User: The target is the ATP-PPase domain of GMP synthase subunit B from Methanococcus maripaludis.

Target sequence: FKTEPFIEESIEEIRKQIDNRRTIIALSGGVDSSVAAVLADRAIGDKLLAVYVDTGLMRKNESEEIWKIFKEQMGLNLKIVEAKDIFLKELEGVIDPEEKRKIIGRLFIEVFEKVAEEQGEEVLVQGTIAPDWIESEGQIKTHHNIALPGGMVLDVVEPLRELYKDEVRLLAEALGLPDQIAHR

Starting minibinder: NKRRKRLSRQFQNIFGFFKDMFGGLMNDEQIEQAEEKFKELAKKYIDSGDISKNFKELLDAFLELAFFQ

Folding the sequences together gives this model.
Amino acid sequence: FKTEPFIEESIEEIRKQIDNRRTIIALSGGVDSSVAAVLADRAIGDKLLAVYVDTGLMRKNESEEIWKIFKEQMGLNLKIVEAKDIFLKELEGVIDPEEKRKIIGRLFIEVFEKVAEEQGEEVLVQGTIAPDWIESEGQIKTHHNIALPGGMVLDVVEPLRELYKDEVRLLAEALGLPDQIAHR
Amino acid sequence: NKRRKRLSRQFQNIFGFFKDMFGGLMNDEQIEQAEEKFKELAKKYIDSGDISKNFKELLDAFLELAFFQ
Repeated sequence: FKTEPFIEESIEEIRKQIDNRRTIIALSGGVDSSVAAVLADRAIGDKLLAVYVDTGLMRKNESEEIWKIFKEQMGLNLKIVEAKDIFLKELEGVIDPEEKRKIIGRLFIEVFEKVAEEQGEEVLVQGTIAPDWIESEGQIKTHHNIALPGGMVLDVVEPLRELYKDEVRLLAEALGLPDQIAHR
Repeated sequence: NKRRKRLSRQFQNIFGFFKDMFGGLMNDEQIEQAEEKFKELAKKYIDSGDISKNFKELLDAFLELAFFQ
């Protein structure tokens, strides 16, 4: 596996598939979405919006680490959505684990859809890797989309769809992502 | 057939979206378990053909693995 030829080819392919449209990606700090975001940023620059939702439910200082890595070091167009108060308010007094999950899931989706709608986003970049759940015959077809519960439909671009996890980790290193992302 | 392939791809795209959004909460083993669970659910729902109705059930299953195992 040759990282530099793949990076060059991927950037060109991303540009073709996106076709100068506004594009969004959800970031959680996973290696796959992180590599996809950096490739997309190199391909389309400021037309990519990377979104991290700060829920207050996770590791101490995680949003600050995300900002340092993706905004300061990598130069992505990153939006941190400050949602701690919304999550805490909606979960206040909720004891049932199933009810908590429904609230958490709904809030994540609502926050993401609101950002995508407000910015007029048309394309979603995903960090999907190999293997495909049903084998395809290897022709590039772009009829993929996702319909979100609020009615928004986004065309899907998957730069990593032909790669396995070890290849994605090699890309993370070649792209300059720090070890806490690359080896997570 | 083409319909099953298209629906399977749509379920895979939904999983990819959840993984990008929530996957940082999970280690590789948890993500693999979530993927296998989604494949099982996808087989169940492909015959029904109603992807929008199943989106919330898929999200609940994903979050159960992320937060409560």

Reply: The structures and binding effects here are model predictions, so experiments might show something different.

User: The first mutant carries Q12→I, F15→V, F17→V and E64→D. Binder Q12 and F15 touch target W133, F17 sits among target I109, F112, L124, I146 and L148, and E64 meets target R101. Would it lose grip?

Reply: Yes, its predicted grip loosens. V17 only grazes the hydrophobic pocket, V15 loses target W133, and I12 gives up a hydrogen bond to that residue's backbone. These losses probably outweigh D64's new salt bridge to target R101.

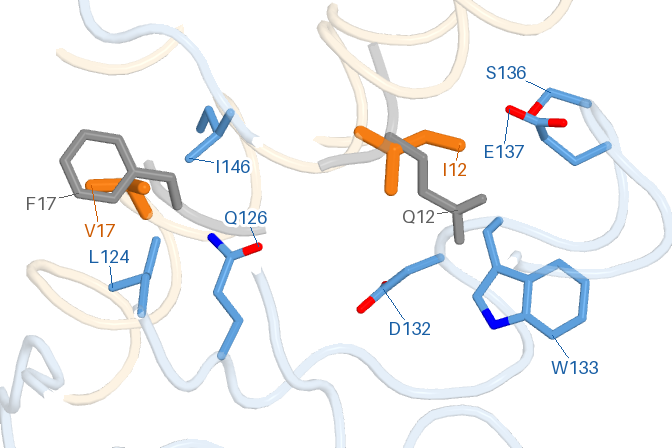
F17→V and Q12→I near target L124, W133 and I146, with old side chains gray, new ones orange and target residues blue. Each close-up shows one of several predicted models, with close polar atoms joined by dashes; only those that persist from model to model count as bonds in the text.

User: Do R9→S, Q12→M, D28→Y and F38→L leave affinity intact? Binder R9 pairs with target D132 and E158, D28 pairs with target R169, and Q12 and F38 touch target W133.

Reply: Yes, predicted affinity is intact, and the start remains the current lead. S9 and M12 reach target I140, Y28 hydrogen-bonds to target R169, and L38 keeps its partner. The new contacts may offset the lost salt bridges.

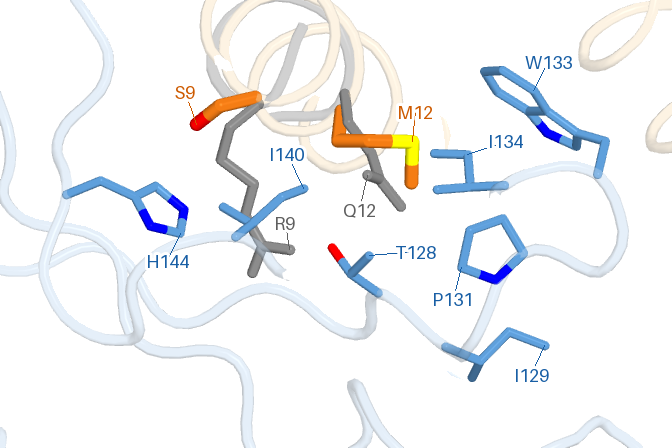
Q12→M and R9→S beside target P131, W133, I134 and I140.

User: Does the mutant with F22→I, L63→W and E64→D lose affinity? Binder F22 rests against target F108, and L63 and E64 against target R101.

Reply: Yes, computed affinity is lost. The binder cannot be placed reliably, so there are no contacts to explain why.

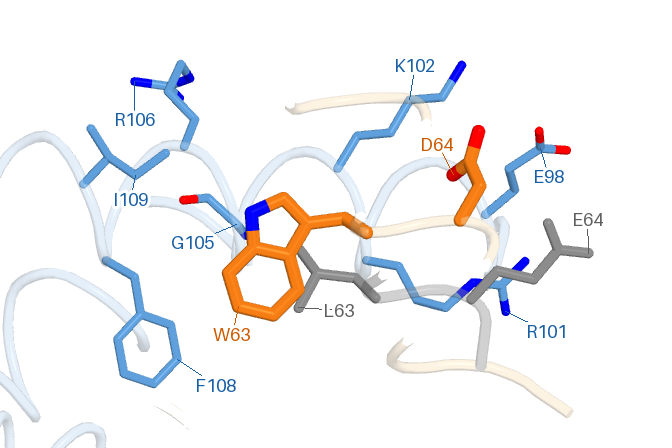
L63→W and E64→D near target R101, G105 and F108.

User: Report the expected outcome of K5→R, I14→V, M21→L and K39→E. Binder K5 skims the target around E135, I14 touches target I146, M21 nestles among target A26, F108, I109 and F112, and K39 meets target W133.

Reply: Binding is likely impaired relative to the current lead. V14, L21 and E39 keep their partners and R5 stays peripheral, so the cause is unclear. Binder G24 does lose a backbone hydrogen bond to target S28, which may contribute.

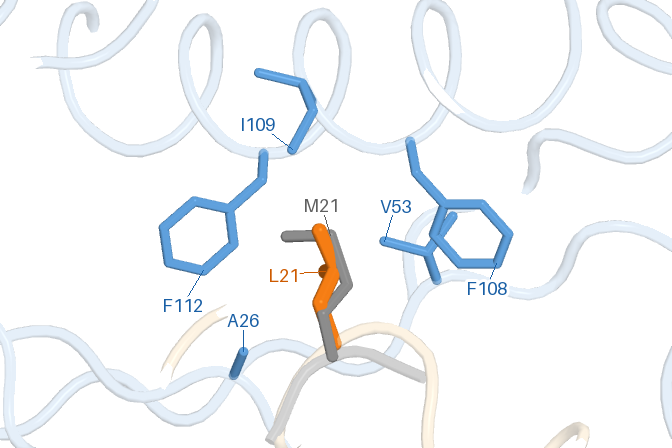
M21→L among target A26, F108, I109 and F112.

User: Should Q12→R, G16→F and E35→K go into affinity maturation? Binder Q12 and E35 hydrogen-bond with target W133, while G16 brushes target Q126 and T128.

Reply: They are optional, as predicted binding seems unaffected, and they are not carried forward. R12 and K35 pair with target E158 and D132 respectively, and F16 lies against target T128. Binder R9 loses its own bridge to target E158, so gains and losses may cancel.

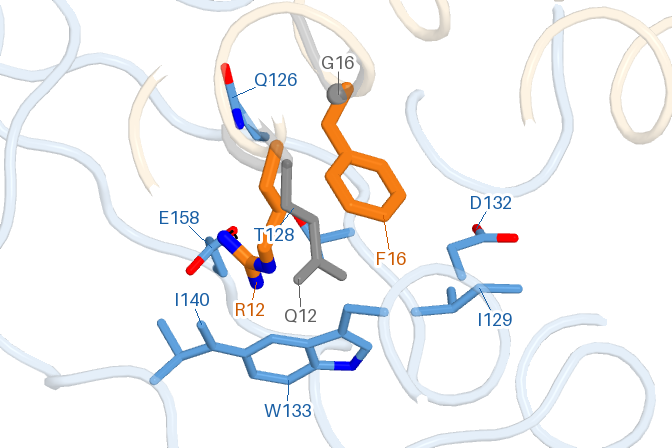
Q12→R and G16→F with target T128, D132, W133 and E158.

User: Would a mutant with S8→R, Q12→I, M21→D and F67→W lose grip? Binder S8, Q12 and F67 touch target I134, W133 and I104 respectively, and M21 occupies the pocket by target F108.

Reply: Yes, its modelled grip loosens greatly, and no dependable bound structure emerges. Burying aspartate's charge in a hydrophobic pocket is a plausible cause, though M21→D is not tested alone.

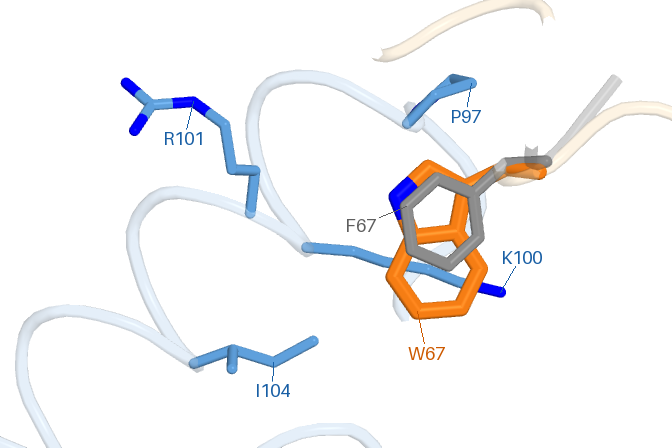
F67→W near target P97, R101 and I104, with the old binder laid onto the new pose.

User: Do L59→N, L63→W, F67→Y and F68→I leave affinity intact? These residues of the binder's third helix lie along target P97, R101, I104 and G105.

Reply: No, predicted affinity drops. W63 spreads across the target helix from R101 to F108, but Y67 leaves target I104, I68 hardly makes contact, and binder F17 loses target I109 and L124. The bulky tryptophan may disturb the fit, since both mutants containing it fare worse, but neither isolates it.

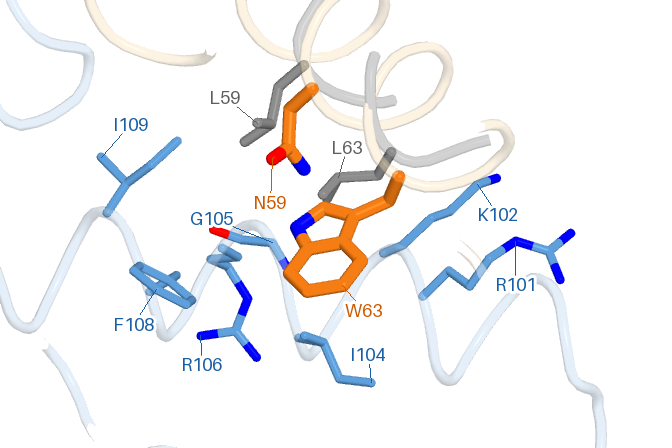
L63→W and L59→N against target R101, I104, G105 and F108.

User: Does the mutant with R4→V, R9→K and L25→W lose affinity? Binder R4 has no stable partner, R9 bridges to target D132 and E158, and L25 touches target M58.

Reply: No, it gains predicted affinity and becomes the current lead. W25 keeps target M58, reaches target F108 and hydrogen-bonds to target E62. K9 retains the bridge to target E158, and V4 grazes target I134. The larger ring plausibly fills space that leucine leaves open, although the credit may be shared.

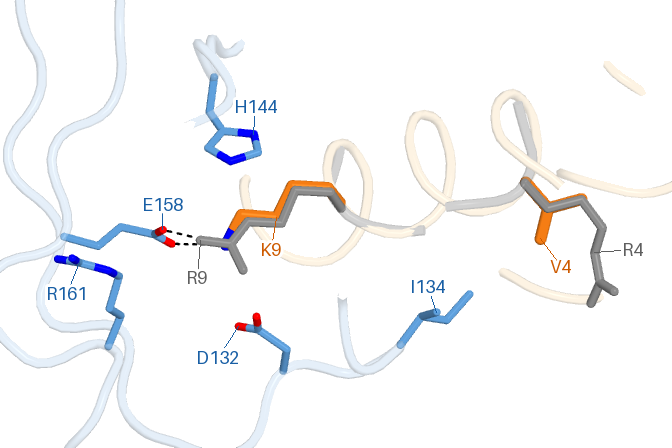
R9→K and R4→V near target D132, I134, H144 and E158.

User: Report the expected outcome of K9→R with L63→V. Binder K9 contacts target H144 and E158, and L63 leans on target R101.

Reply: Binding is predicted to be much improved, making this the current lead. The restored R9 makes only glancing contact, while V63 adds target I104. Binder L59 and F67 also gain target I109 and F108 respectively. A compact valine may let the third helix settle closer, though the two edits are not separated.

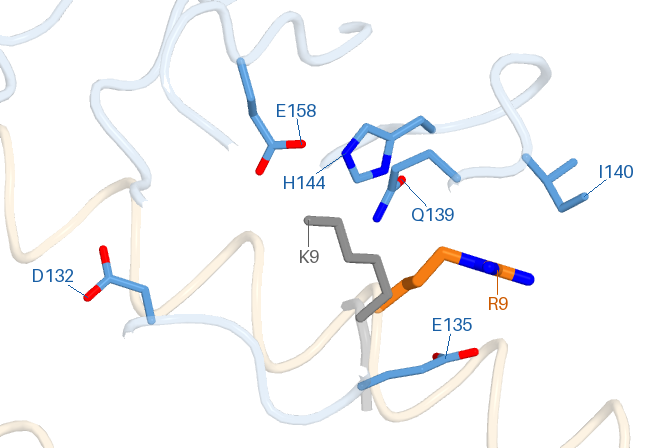
K9→R beside target E135, H144 and E158.

User: Should S8→L, N13→L and E35→R go into affinity maturation? Binder S8 has no lasting contact, N13 hydrogen-bonds to target Q126, H144 and N145, and E35 skims target D132.

Reply: They are optional; computed binding seems unaffected, so the current lead stays. L8 reaches target I134, L13 touches target I146 and V156, and R35 pairs with target D132. Lost hydrogen bonds at position 13 and reduced packing by binder F17 may cancel those gains.

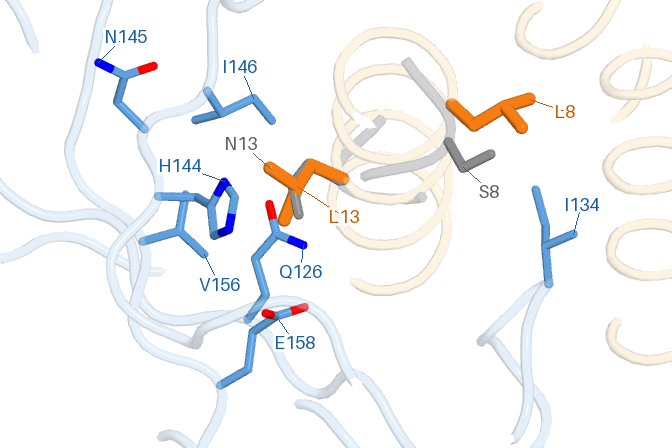
N13→L and S8→L near target I134, H144, I146 and V156.

User: Would a mutant with W25→F, A42→S, N54→F and E64→Y lose grip? Binder W25 contacts target S28, Y52, M58, E62 and F108, E64 pairs with target R101, and A42 and N54 lack steady partners.

Reply: No, its predicted grip tightens slightly, and it becomes the current lead. F25 occupies the same site without reaching target F108 or hydrogen-bonding to target E62. Y64 lies against target R101 with no salt bridge, and S42 and F54 remain unengaged. The contacts do not explain the small gain.

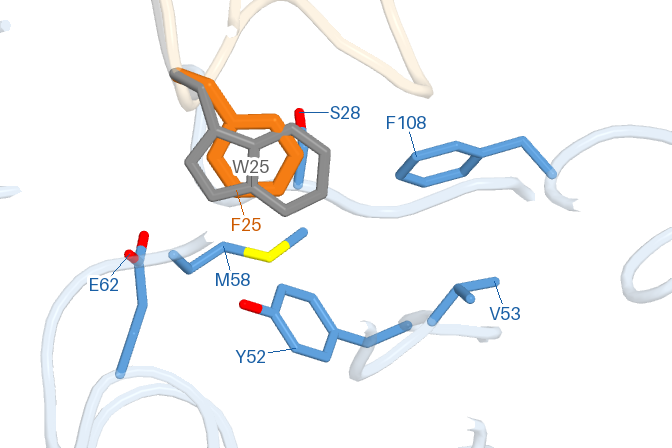
W25→F among target S28, Y52, M58, E62 and F108.

User: Do K5→M, Q12→Y, F25→W and V63→D leave affinity intact? Binder K5 grazes target E137, Q12 touches target W133, F25 sits by target M58, and V63 meets target R101 and I104.

Reply: No, modelled affinity drops. M5 stays peripheral, Y12 shifts to target T128 and P131, and W25 recovers its earlier contacts. D63 puts a charge against target I104 and G105, where shedding water is probably costly. Binder N13 also loses hydrogen bonds, so the blame is uncertain.

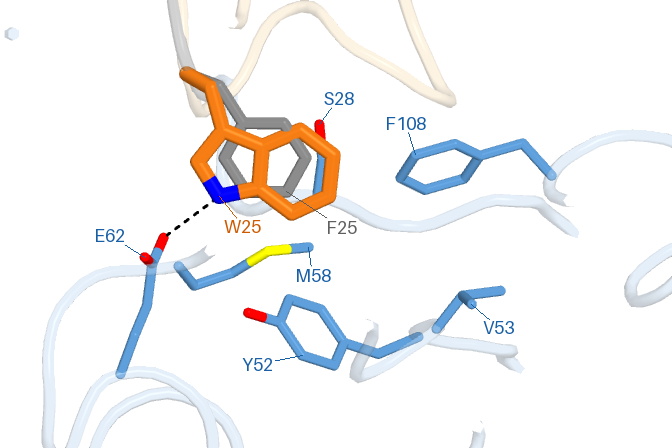
F25→W with target Y52, M58, E62 and F108.

User: Does the mutant with Q10→K and M21→L lose affinity? Binder Q10 has no regular partner, and M21 still fills its hydrophobic pocket.

Reply: No, predicted affinity is preserved, and the current lead stands. K10 brushes target N145, while L21 keeps target A26 and F108 but loses I109 and F112. Leucine seems hydrophobic enough to serve here, suggesting that the earlier drop involving M21→L depends on the accompanying edits or the background.

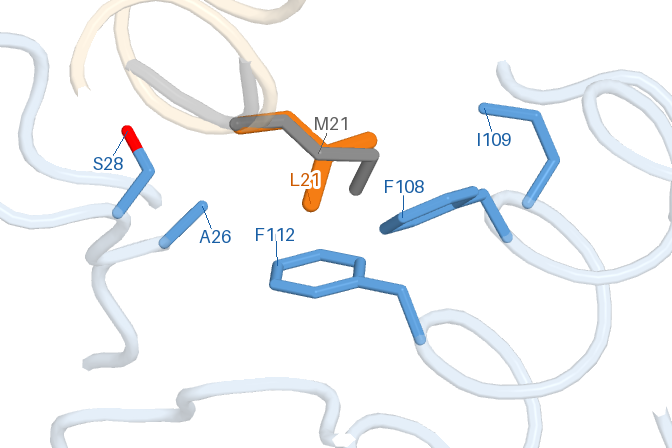
M21→L near target A26, F108, I109 and F112.

User: Report the expected outcome of K5→R with G16→F. Binder K5 only skims target E137, as G16 does target Q126 and T128.

Reply: Expected binding is comparable to the current lead, which is retained. R5 finds no stable partner, and F16 rests on target T128. There appears to be room for a ring, but binder F17 loses target I109, perhaps offsetting any benefit.

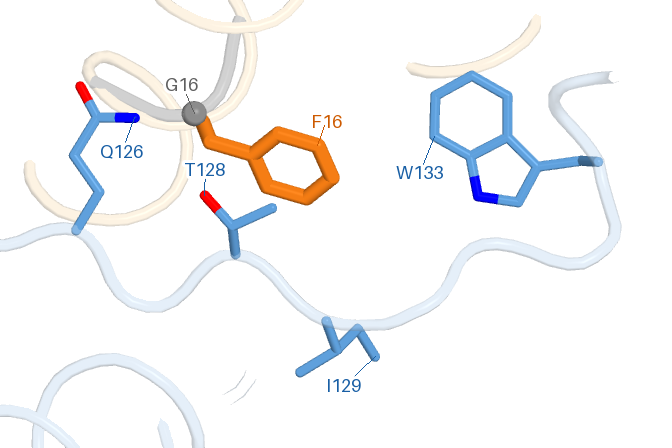
G16→F beside target Q126, T128, I129 and W133.

User: Should Q12→S and F17→L go into affinity maturation? Binder Q12 touches target W133, and F17 contacts target I109, F112, L124, I146 and L148.

Reply: They are optional, with predicted binding about the same, and neither is kept. S12 still meets target W133, and L17 holds target F112, L124 and I146. Leucine probably reaches far enough into a pocket that the shorter valine only grazes.

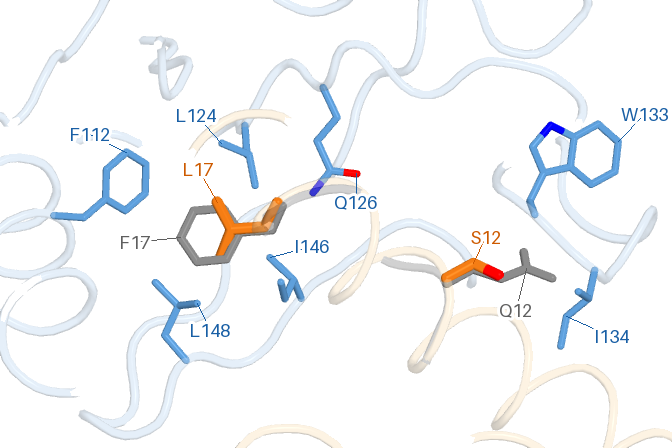
F17→L and Q12→S with target F112, L124, W133 and I146.

User: Would a mutant with G16→Y and K19→F lose grip? Binder G16 lies lightly against target Q126 and T128, and K19 forms salt bridges with target D32 and D132.

Reply: No, its computed grip stays about the same, and the current lead is unchanged. Y16 settles on target T128, while F19 makes only faint contact. Either the lysine's salt bridges add little or the new packing compensates.

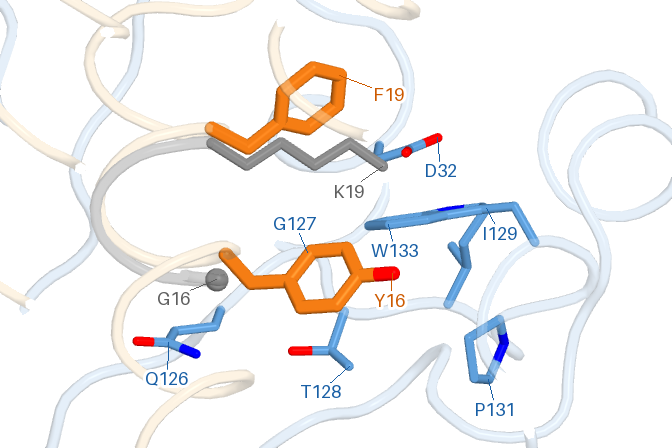
K19→F and G16→Y near target D32, Q126 and T128.

User: Which design ranks highest overall?

Reply: The one that differs from the start by R4→V, L25→F, A42→S, N54→F, L63→V and E64→Y. It is predicted to bind far better than the starting minibinder.

Its sequence: NKRVKRLSRQFQNIFGFFKDMFGGFMNDEQIEQAEEKFKELSKKYIDSGDISKFFKELLDAFVYLAFFQ

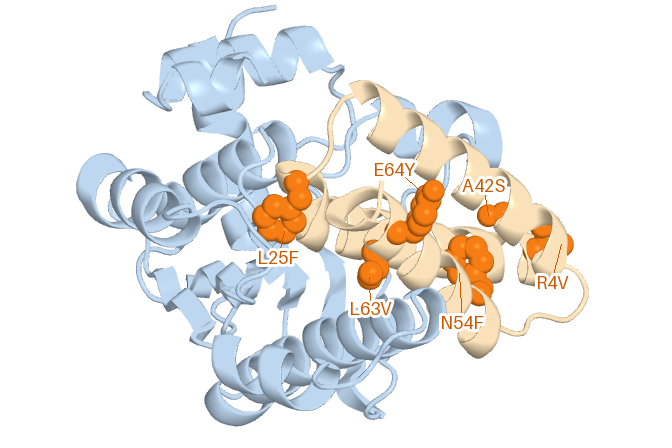
The whole final complex, with the target pale blue, the binder pale orange and side chains that differ from the start as orange spheres.

User: What does this target want from a binder?

Reply: The predictions favor hydrophobic side chains at binder 17, 21 and 22, facing the surface around target F108, I109 and F112. Phenylalanine or leucine serves at 17, and methionine or, in the best design, leucine at 21. An aromatic ring at binder 25 appears to suit the site by target Y52 and M58. Binder D20 and G24 hydrogen-bond to the target loop at S28, though neither is varied.

On the third helix, the favored arrangement is a small hydrophobic residue at binder 63, with L59, F67 and F68 covering the target helix from P97 to I109, and binder D60 and Y64 meeting target R101. Binder positions 9, 12, 16, 19 and 35 look more permissive, and extra salt bridges there bring no clear predicted gain.

The predictions argue against aspartate at binder 21 or 63, tryptophan at 63 and valine at 17. Each warning is an inference from mutants carrying several edits.